# Fitting a nanobody to BolA, side chain by side chain

The target is BolA, a transcriptional regulator from the Hyphomicrobiales bacteria. Its binding site combines a helical face, a loop and an exposed strand.

Target sequence: MAMSAHEIETLICESIPNTTVIIRDLAGDGEHYAAEVISESFRGKSRIQQHKMVYDALKGNMGNVLHALALQTSIPK

Starting binder, a nanobody: QVQLVESGGGVVQPGRSLRLSCAASGSTFTILIMGWYRQAPGKQRELVASIDAIDGTINYADSVKGRFTISRDNSKNTMYLQMNSLKPEDTAVYYCYAIALTPLSPGVYEARKYWGQGTQVTVSS

Folding the sequences together gives this model.
Amino acid sequence: MAMSAHEIETLICESIPNTTVIIRDLAGDGEHYAAEVISESFRGKSRIQQHKMVYDALKGNMGNVLHALALQTSIPK
Amino acid sequence: QVQLVESGGGVVQPGRSLRLSCAASGSTFTILIMGWYRQAPGKQRELVASIDAIDGTINYADSVKGRFTISRDNSKNTMYLQMNSLKPEDTAVYYCYAIALTPLSPGVYEARKYWGQGTQVTVSS
């Protein structure tokens, strides 16, 4: 079952406070997305920790419905 | 690219043990989660056990709790499933999986699920 960009954004924002998500469905298939996730919650964390926070927010959908997520994380300016 | 190589499957009698191994290899990658699924004939694929490579959290299916133990050797990117007190209903193809990050470009990583080819475990007298 495919996931919408809105569903992905909602999961991330519910789990990581004060977060901006910029997301694009790469193939129009609901299975391959590219996202930039911007949050103050990433401050002081390694790149891997930041990515892990996003993948945990997806509640197991990464690797089931969502086949691939190309992700860039950053801290607000 | 991440490749998963499984070993340890076979045919055993009820009550015996098997130990499955799954080794992850490839160019630059970071494992987030590793685990095992199984699929018996006529049944849906089901999660057996998983281990979070970052925080160490372990989950088991109720049907294997107390009999199966998942573990990981961080230094070798290898995961093990110790299967004790095997029963005929444990007969299935066992698939190793991992969720891993690989670099795509500066500052961008791709998360993807990777699967092994599967190894048959048969428990019968």
């Amino acid at each position: 079952m495919a996931m919408s960009a809105h569903e992905i954004e909602t999961l991330i924002c519910e789990s990581i406070p004060n977060t901006t998500v910029i997301i694009r469905d790469l193939a129009g298939d609901g299975e391959h997305y590219a996202a930039e996730v911007i949050s103050e919650s990433f401050r002081g964390k390694s790149r891997i920790q930041q990515h892990k926070m996003v993948y945990d927010a997806l509640k197991g959908n990464m690797g089931n419905v969502l086949h691939a997520l190309a992700l860039q994380t950053s801290i607000p300016k | 690219q991440v490749q998963l190589v499984e070993s340890g499957g076979g045919v055993v009698q009820p009550g015996r043990s098997l130990r499955l191994s799954c080794a992850a290899s490839g160019s630059t990658f970071t494992i987030l989660i590793m685990g095992w699924y199984r699929q018996a004939p006529g049944k849906q694929r089901e999660l057996v056990a998983s281990i979070d490579a970052i925080d160490g959290t372990i989950n088991y299916a109720d049907s294997v709790k107390g009999r199966f133990t998942i573990s990981r050797d961080n230094s070798k990117n290898t995961m093990y499933l110790q299967m004790n007190s095997l029963k005929p209903e444990d007969t299935a193809v066992y698939y190793c999986y991992a969720i891993a990050l690989t670099p795509l470009s500066p500052g961008v990583y791709e998360a993807r699920k990777y699967w092994g080819q599967g190894t048959q475990v048969t428990v019968s007298s």

Numbering runs sequentially along each chain, rather than following an antibody scheme. On BolA, the helical face carries Arg47, Ile48, His51, Lys52, Tyr55 and Asp56, the loop includes Met62 and His67, and the strand runs from Ala68 to Gln72. The nanobody's CDR1 and CDR2 loops meet the helix, while CDR3 also pairs with the strand through backbone hydrogen bonds.

All structures and outcomes here come from a structural model and remain unverified predictions. Each mutant is built on, and compared with, the best design so far, called the template. Changed residues always belong to the nanobody.

## Leucine in place of Ala111

Ala111, in CDR3, touches BolA's Met62 and shares a backbone hydrogen bond with its Leu69. Leucine here is predicted to be helpful, and the mutant becomes the template. The backbone bond survives, and the side chain now reaches Tyr55 and Leu69 too, probably filling hydrophobic space that alanine leaves empty.

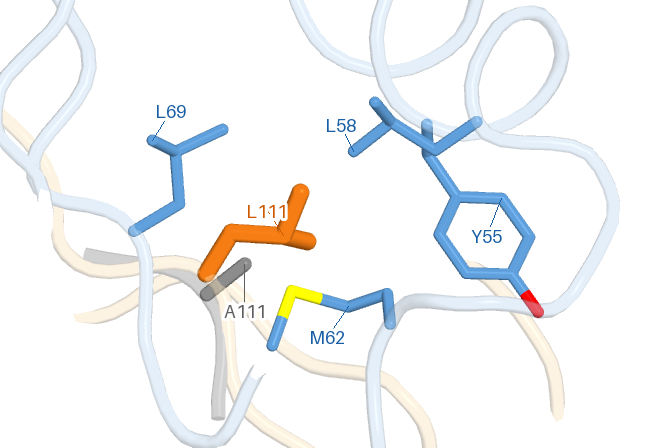
Leucine in place of Ala111 near BolA's Tyr55, Met62 and Leu69, with the old side chain gray, the new one orange and target residues blue. Each close-up shows one of several predicted models, with close polar atoms joined by dashes; the description keeps to bonds found in a majority of the models.

## Glutamate in place of Leu32

Leu32, in CDR1, rests against the target's Lys52. Putting glutamate there is predicted to be very harmful. It still touches Lys52 but forms no salt bridge, so it may pay for shedding water without gaining a charge partner.

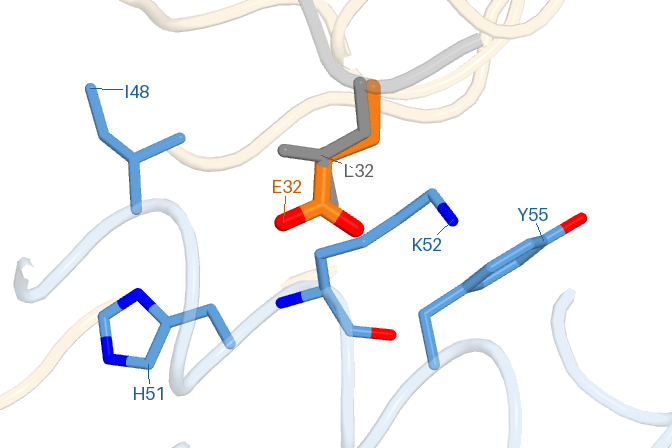
Glutamate in place of Leu32, with BolA's His51, Lys52 and Tyr55.

## Serine in place of Gly107, tyrosine in place of Leu111

In CDR3, Gly107 grazes BolA's Leu71 and Gln72, while Leu111 sits among Tyr55, Met62 and Leu69. Together, these changes are predicted to be very harmful. Ser107 gains a backbone hydrogen bond to Arg47, and Tyr111 extends to Leu71. The ring may crowd the hydrophobic patch, or the loop may need glycine's flexibility.

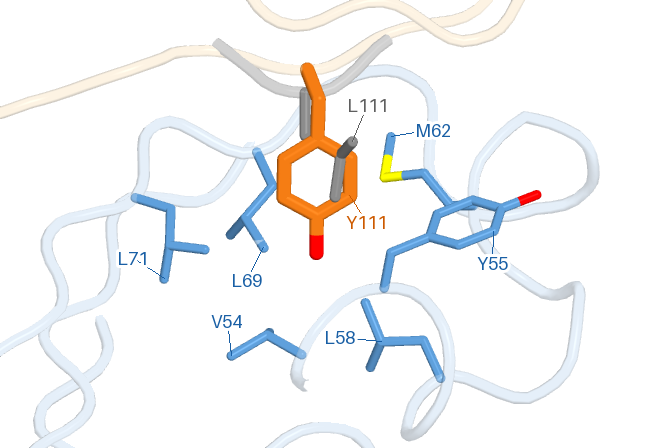
Tyrosine in place of Leu111, with BolA's Tyr55, Met62, Leu69 and Leu71.

## Tyrosine in place of Leu101, histidine in place of Tyr109

Both CDR3 residues touch the target's His51, and Tyr109 also lies against Arg47 and bonds to Leu71 through the backbone. The pair is predicted to be harmful. Those contacts persist and Tyr101 adds Ile48, although the binder's Leu111 loses Tyr55. Histidine's smaller ring may cover the site less well, but neither change is isolated.

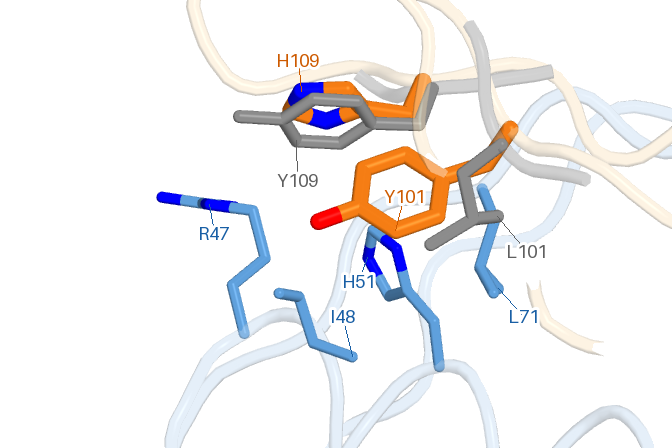
Tyrosine in place of Leu101 and histidine in place of Tyr109, with BolA's Arg47, Ile48 and His51.

## Proline in place of Leu32, leucine in place of Arg112

Leu32 leans on BolA's Lys52, and Arg112, in CDR3, only brushes Met62, His67 and Ala68. This combination is predicted to be severely harmful. The model cannot place the nanobody reliably, leaving no contacts to interpret. Proline might distort CDR1, since it constrains the backbone and lacks an amide hydrogen.

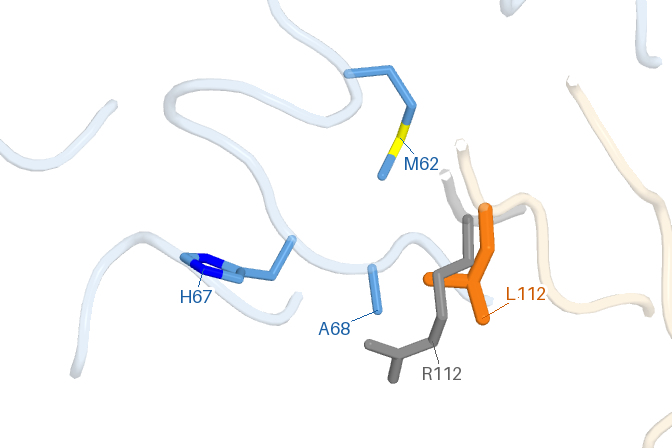
Leucine in place of Arg112, with BolA's Met62, His67 and Ala68.

## Serine in place of Val108

Val108, in CDR3, lies over Ala70 and Gln72 of the target strand. Serine is predicted to be harmless but brings no gain, so the template stays. It gives up those contacts and just skims Leu71, suggesting that valine's packing here contributes little.

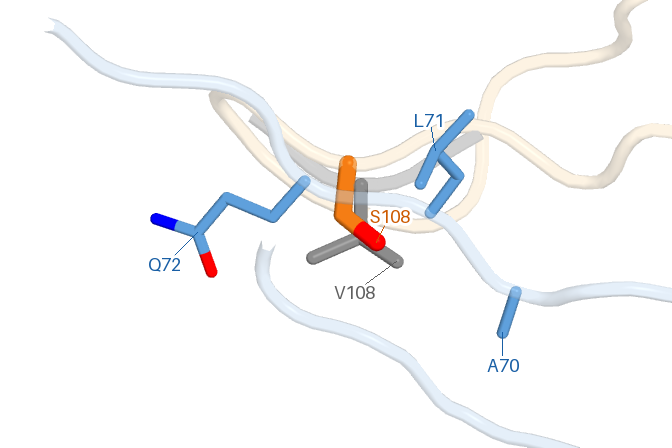
Serine in place of Val108, with BolA's Ala70, Leu71 and Gln72.

## Threonine in place of Ile99, arginine in place of Gly107

Ile99, in CDR3, meets the target's Tyr55, and Gly107 hovers by Leu71 and Gln72. The mutant is predicted to be harmful. Thr99 still touches Tyr55, and Arg107 makes only glancing contacts, including one with Arg47. Reduced hydrophobic surface or neighboring positive charges could be responsible, but the contacts do not settle it.

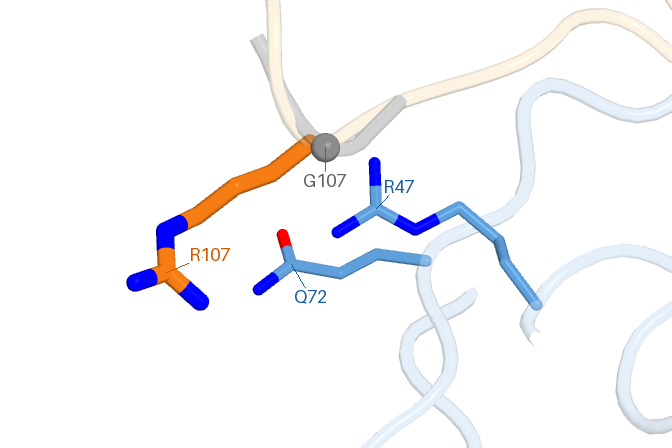
Arginine in place of Gly107, with BolA's Arg47 and Gln72.

## Phenylalanine in place of Leu111

Leu111 nestles against BolA's Tyr55, Met62 and Leu69. On its own, phenylalanine is predicted to be harmful. It keeps these neighbors and adds His51 and Leu71, so touching more does not mean fitting better. A rigid ring is probably too bulky here, which could also apply to the earlier tyrosine.

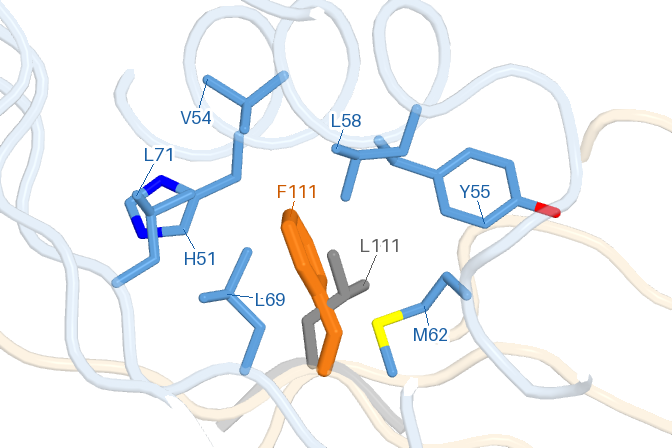
Phenylalanine in place of Leu111, with BolA's His51, Tyr55, Met62, Leu69 and Leu71.

## Asparagine in place of Leu32, isoleucine in place of Leu111

Leu32 contacts the target's Lys52, while Leu111 occupies the patch beside Met62. Changing both is predicted to be severely harmful, and no trustworthy binding arrangement emerges. A polar residue at 32 is a plausible cause, given the glutamate result, though this mutant alone cannot clear isoleucine.

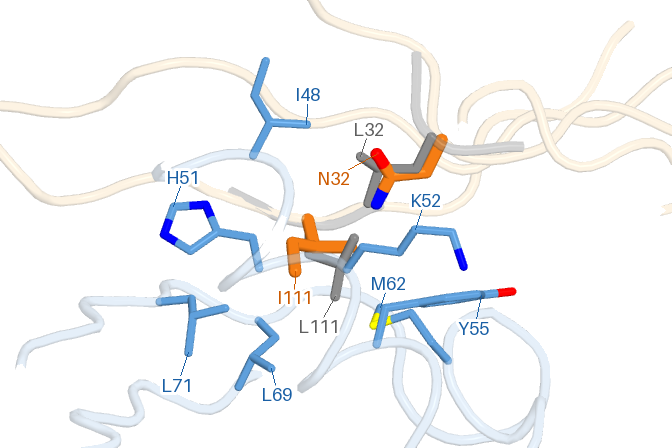
Asparagine in place of Leu32 and isoleucine in place of Leu111, with BolA's Lys52, Tyr55, Met62 and Leu69.

## Phenylalanine in place of Leu32, methionine in place of Glu110

Leu32 touches BolA's Lys52, and Glu110, in CDR3, touches Ala68. These changes are predicted to be helpful, and both enter the template. Phe32 spans His51, Lys52 and Tyr55, while Met110 stretches along Ala68, Leu69 and Ala70. The binder's Tyr109 also gains a hydrogen bond to Arg47. Broader nonpolar coverage of helix or strand is the likely benefit, though the credit cannot be divided.

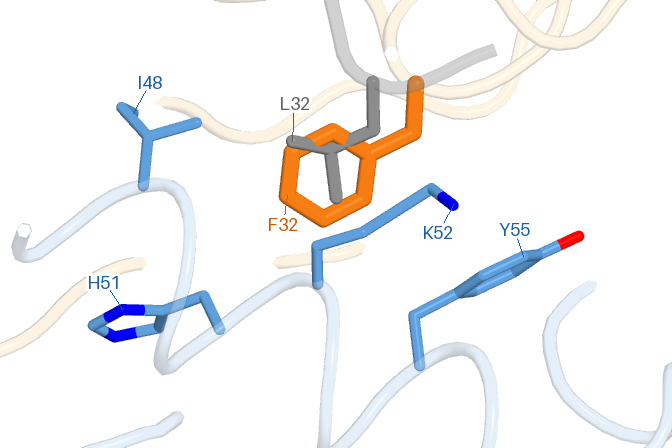
Phenylalanine in place of Leu32, with BolA's His51, Lys52 and Tyr55.

## Glutamate in place of Leu101, tyrosine in place of Arg112

Leu101 lies against the target's His51, and Arg112 now meets Ala68. This pair is predicted to be helpful and is carried forward as the template. Glu101 forms a salt bridge with Arg47 and a hydrogen bond with His51, and Tyr112 covers His67 and Ala68. The binder's Asp55, in CDR2, also pairs with Lys52. Unlike glutamate at 32, this one finds a charge partner, although either change could drive the gain.

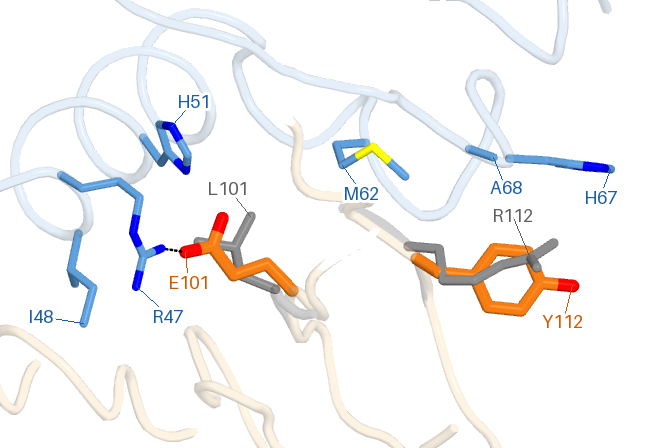
Glutamate in place of Leu101 and tyrosine in place of Arg112, with BolA's Arg47, His51, His67 and Ala68.

## Isoleucine in place of Leu111

In this template, Leu111 contacts BolA's Met62 and Leu69. Isoleucine is predicted to be harmless, with no advantage, so leucine remains. The local contacts are preserved, as suits a side chain of equal size, although the binder's Asp55 loses its salt bridge. This points toward asparagine as the trouble in the earlier pairing, albeit on a different template.

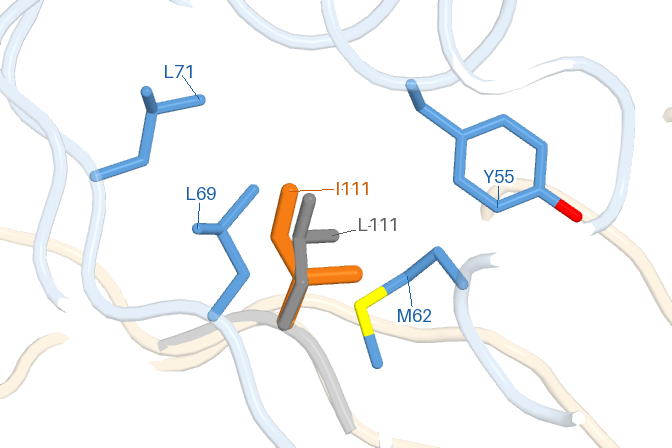
Isoleucine in place of Leu111, with BolA's Met62 and Leu69.

## Glutamate in place of Phe32, asparagine in place of Ile54

Phe32 covers the target's His51, Lys52 and Tyr55, and Ile54, in CDR2, flanks Lys52. Making both polar is predicted to be very harmful. Asn54 stays against Lys52, but Glu32 scarcely reaches the helix. Lost nonpolar packing is the likely cost, echoing the earlier glutamate at 32.

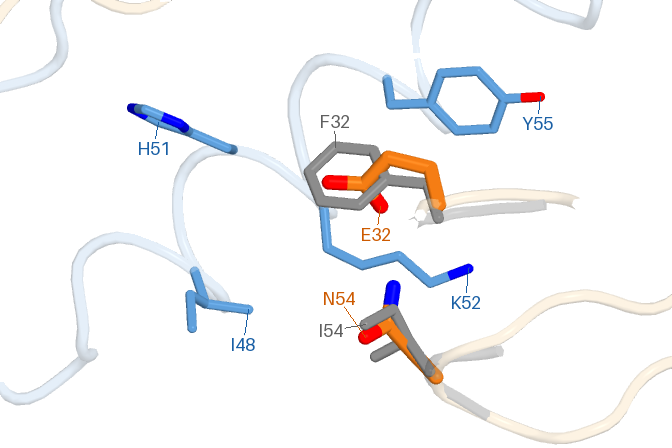
Glutamate in place of Phe32 and asparagine in place of Ile54, with BolA's His51, Lys52 and Tyr55.

## Leucine in place of Glu101, alanine in place of Leu111

Glu101 engages BolA's Arg47 and His51, while Leu111 meets Met62 and Leu69. Restoring both starting residues is predicted to be very harmful. Leu101 touches His51 and Tyr55 but cannot form glutamate's polar bonds. Ala111 keeps the backbone bond, yet otherwise touches only Tyr55. Both losses probably matter.

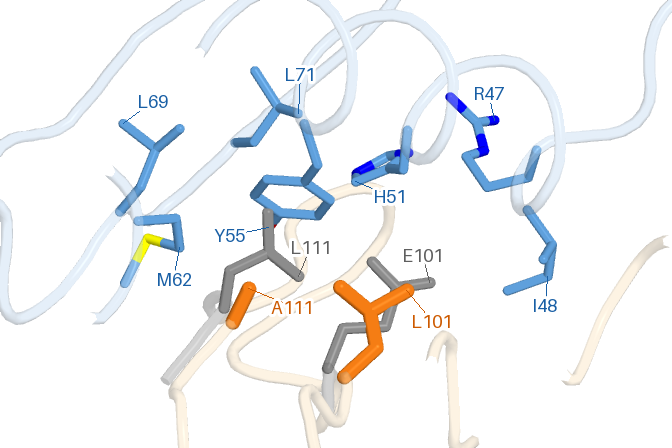
Leucine in place of Glu101 and alanine in place of Leu111, with BolA's Arg47, His51, Met62 and Leu69.

## Tyrosine in place of both Phe32 and Glu101

Phe32 lies across the target helix, and Glu101 bonds to Arg47 and His51. The double tyrosine mutant is predicted to be very harmful. Tyr32 retains phenylalanine's contacts, whereas Tyr101 trades glutamate's partners for Ile48. The lost salt bridge and hydrogen bond are the clearer suspects, though the added hydroxyl at 32 may also cost something.

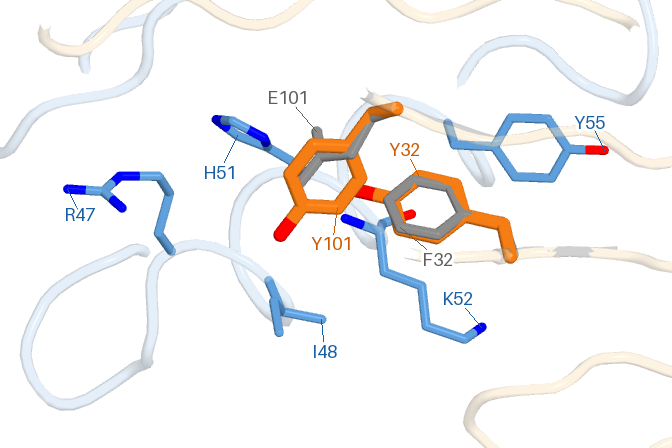
Tyrosine in place of Phe32 and Glu101, with BolA's Arg47, Ile48, His51 and Lys52.

## Alanine in place of Tyr109, proline in place of Tyr112

Tyr109 rests on BolA's Arg47 and His51 and hydrogen-bonds to Arg47, while Tyr112 covers His67 and Ala68. Replacing both is predicted to be very harmful. Ala109 keeps only its backbone bond to Leu71, and Pro112 makes no lasting contact. The binder's Leu111 also loses its backbone bond to Leu69, suggesting that proline upsets the strand pairing.

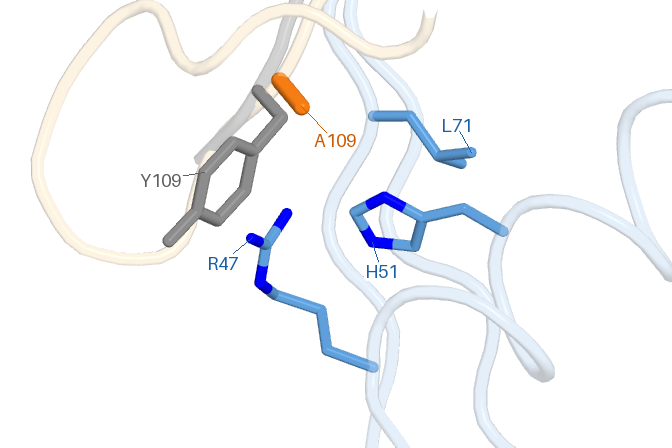
Alanine in place of Tyr109, with BolA's Arg47, His51 and Leu71.

## What BolA wants from a binder

The best design carries Phe32, Glu101, Met110, Leu111 and Tyr112. It is predicted to be much better than the starting nanobody, with a confidently modelled interface.

Final sequence: QVQLVESGGGVVQPGRSLRLSCAASGSTFTIFIMGWYRQAPGKQRELVASIDAIDGTINYADSVKGRFTISRDNSKNTMYLQMNSLKPEDTAVYYCYAIAETPLSPGVYMLYKYWGQGTQVTVSS

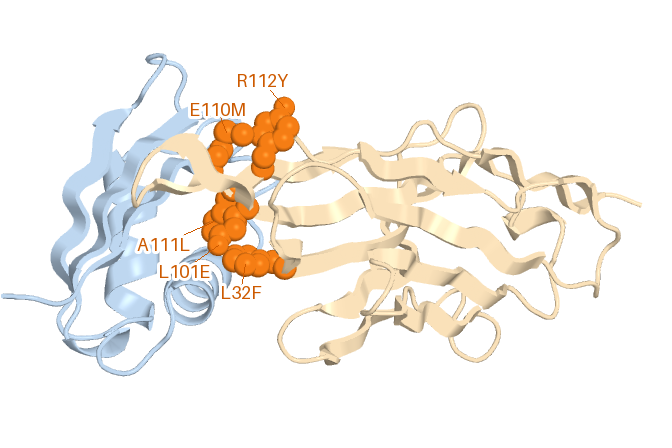
The final complex, with BolA pale blue, the nanobody pale orange and side chains that differ from the start as orange spheres.

The predictions favor a CDR3 paired with the target strand, through backbone bonds from binder positions 109 and 111 to Leu71 and Leu69. Position 111 prefers a medium aliphatic side chain, leucine or isoleucine, against Met62 and Leu69. Alanine appears too small there, and aromatic rings too large.

On the target helix, the predictions favor a nonpolar residue such as phenylalanine at binder position 32, along with glutamate at 101 and tyrosine at 109 facing Arg47 and His51. Met110 and Tyr112 accompany gains, though neither is tested alone, while position 108 tolerates serine.

The changes to avoid are glutamate at 32 and, on the evidence of paired changes, asparagine at 32, proline at 32 or 112, and replacement of Gly107, Glu101 or Tyr109.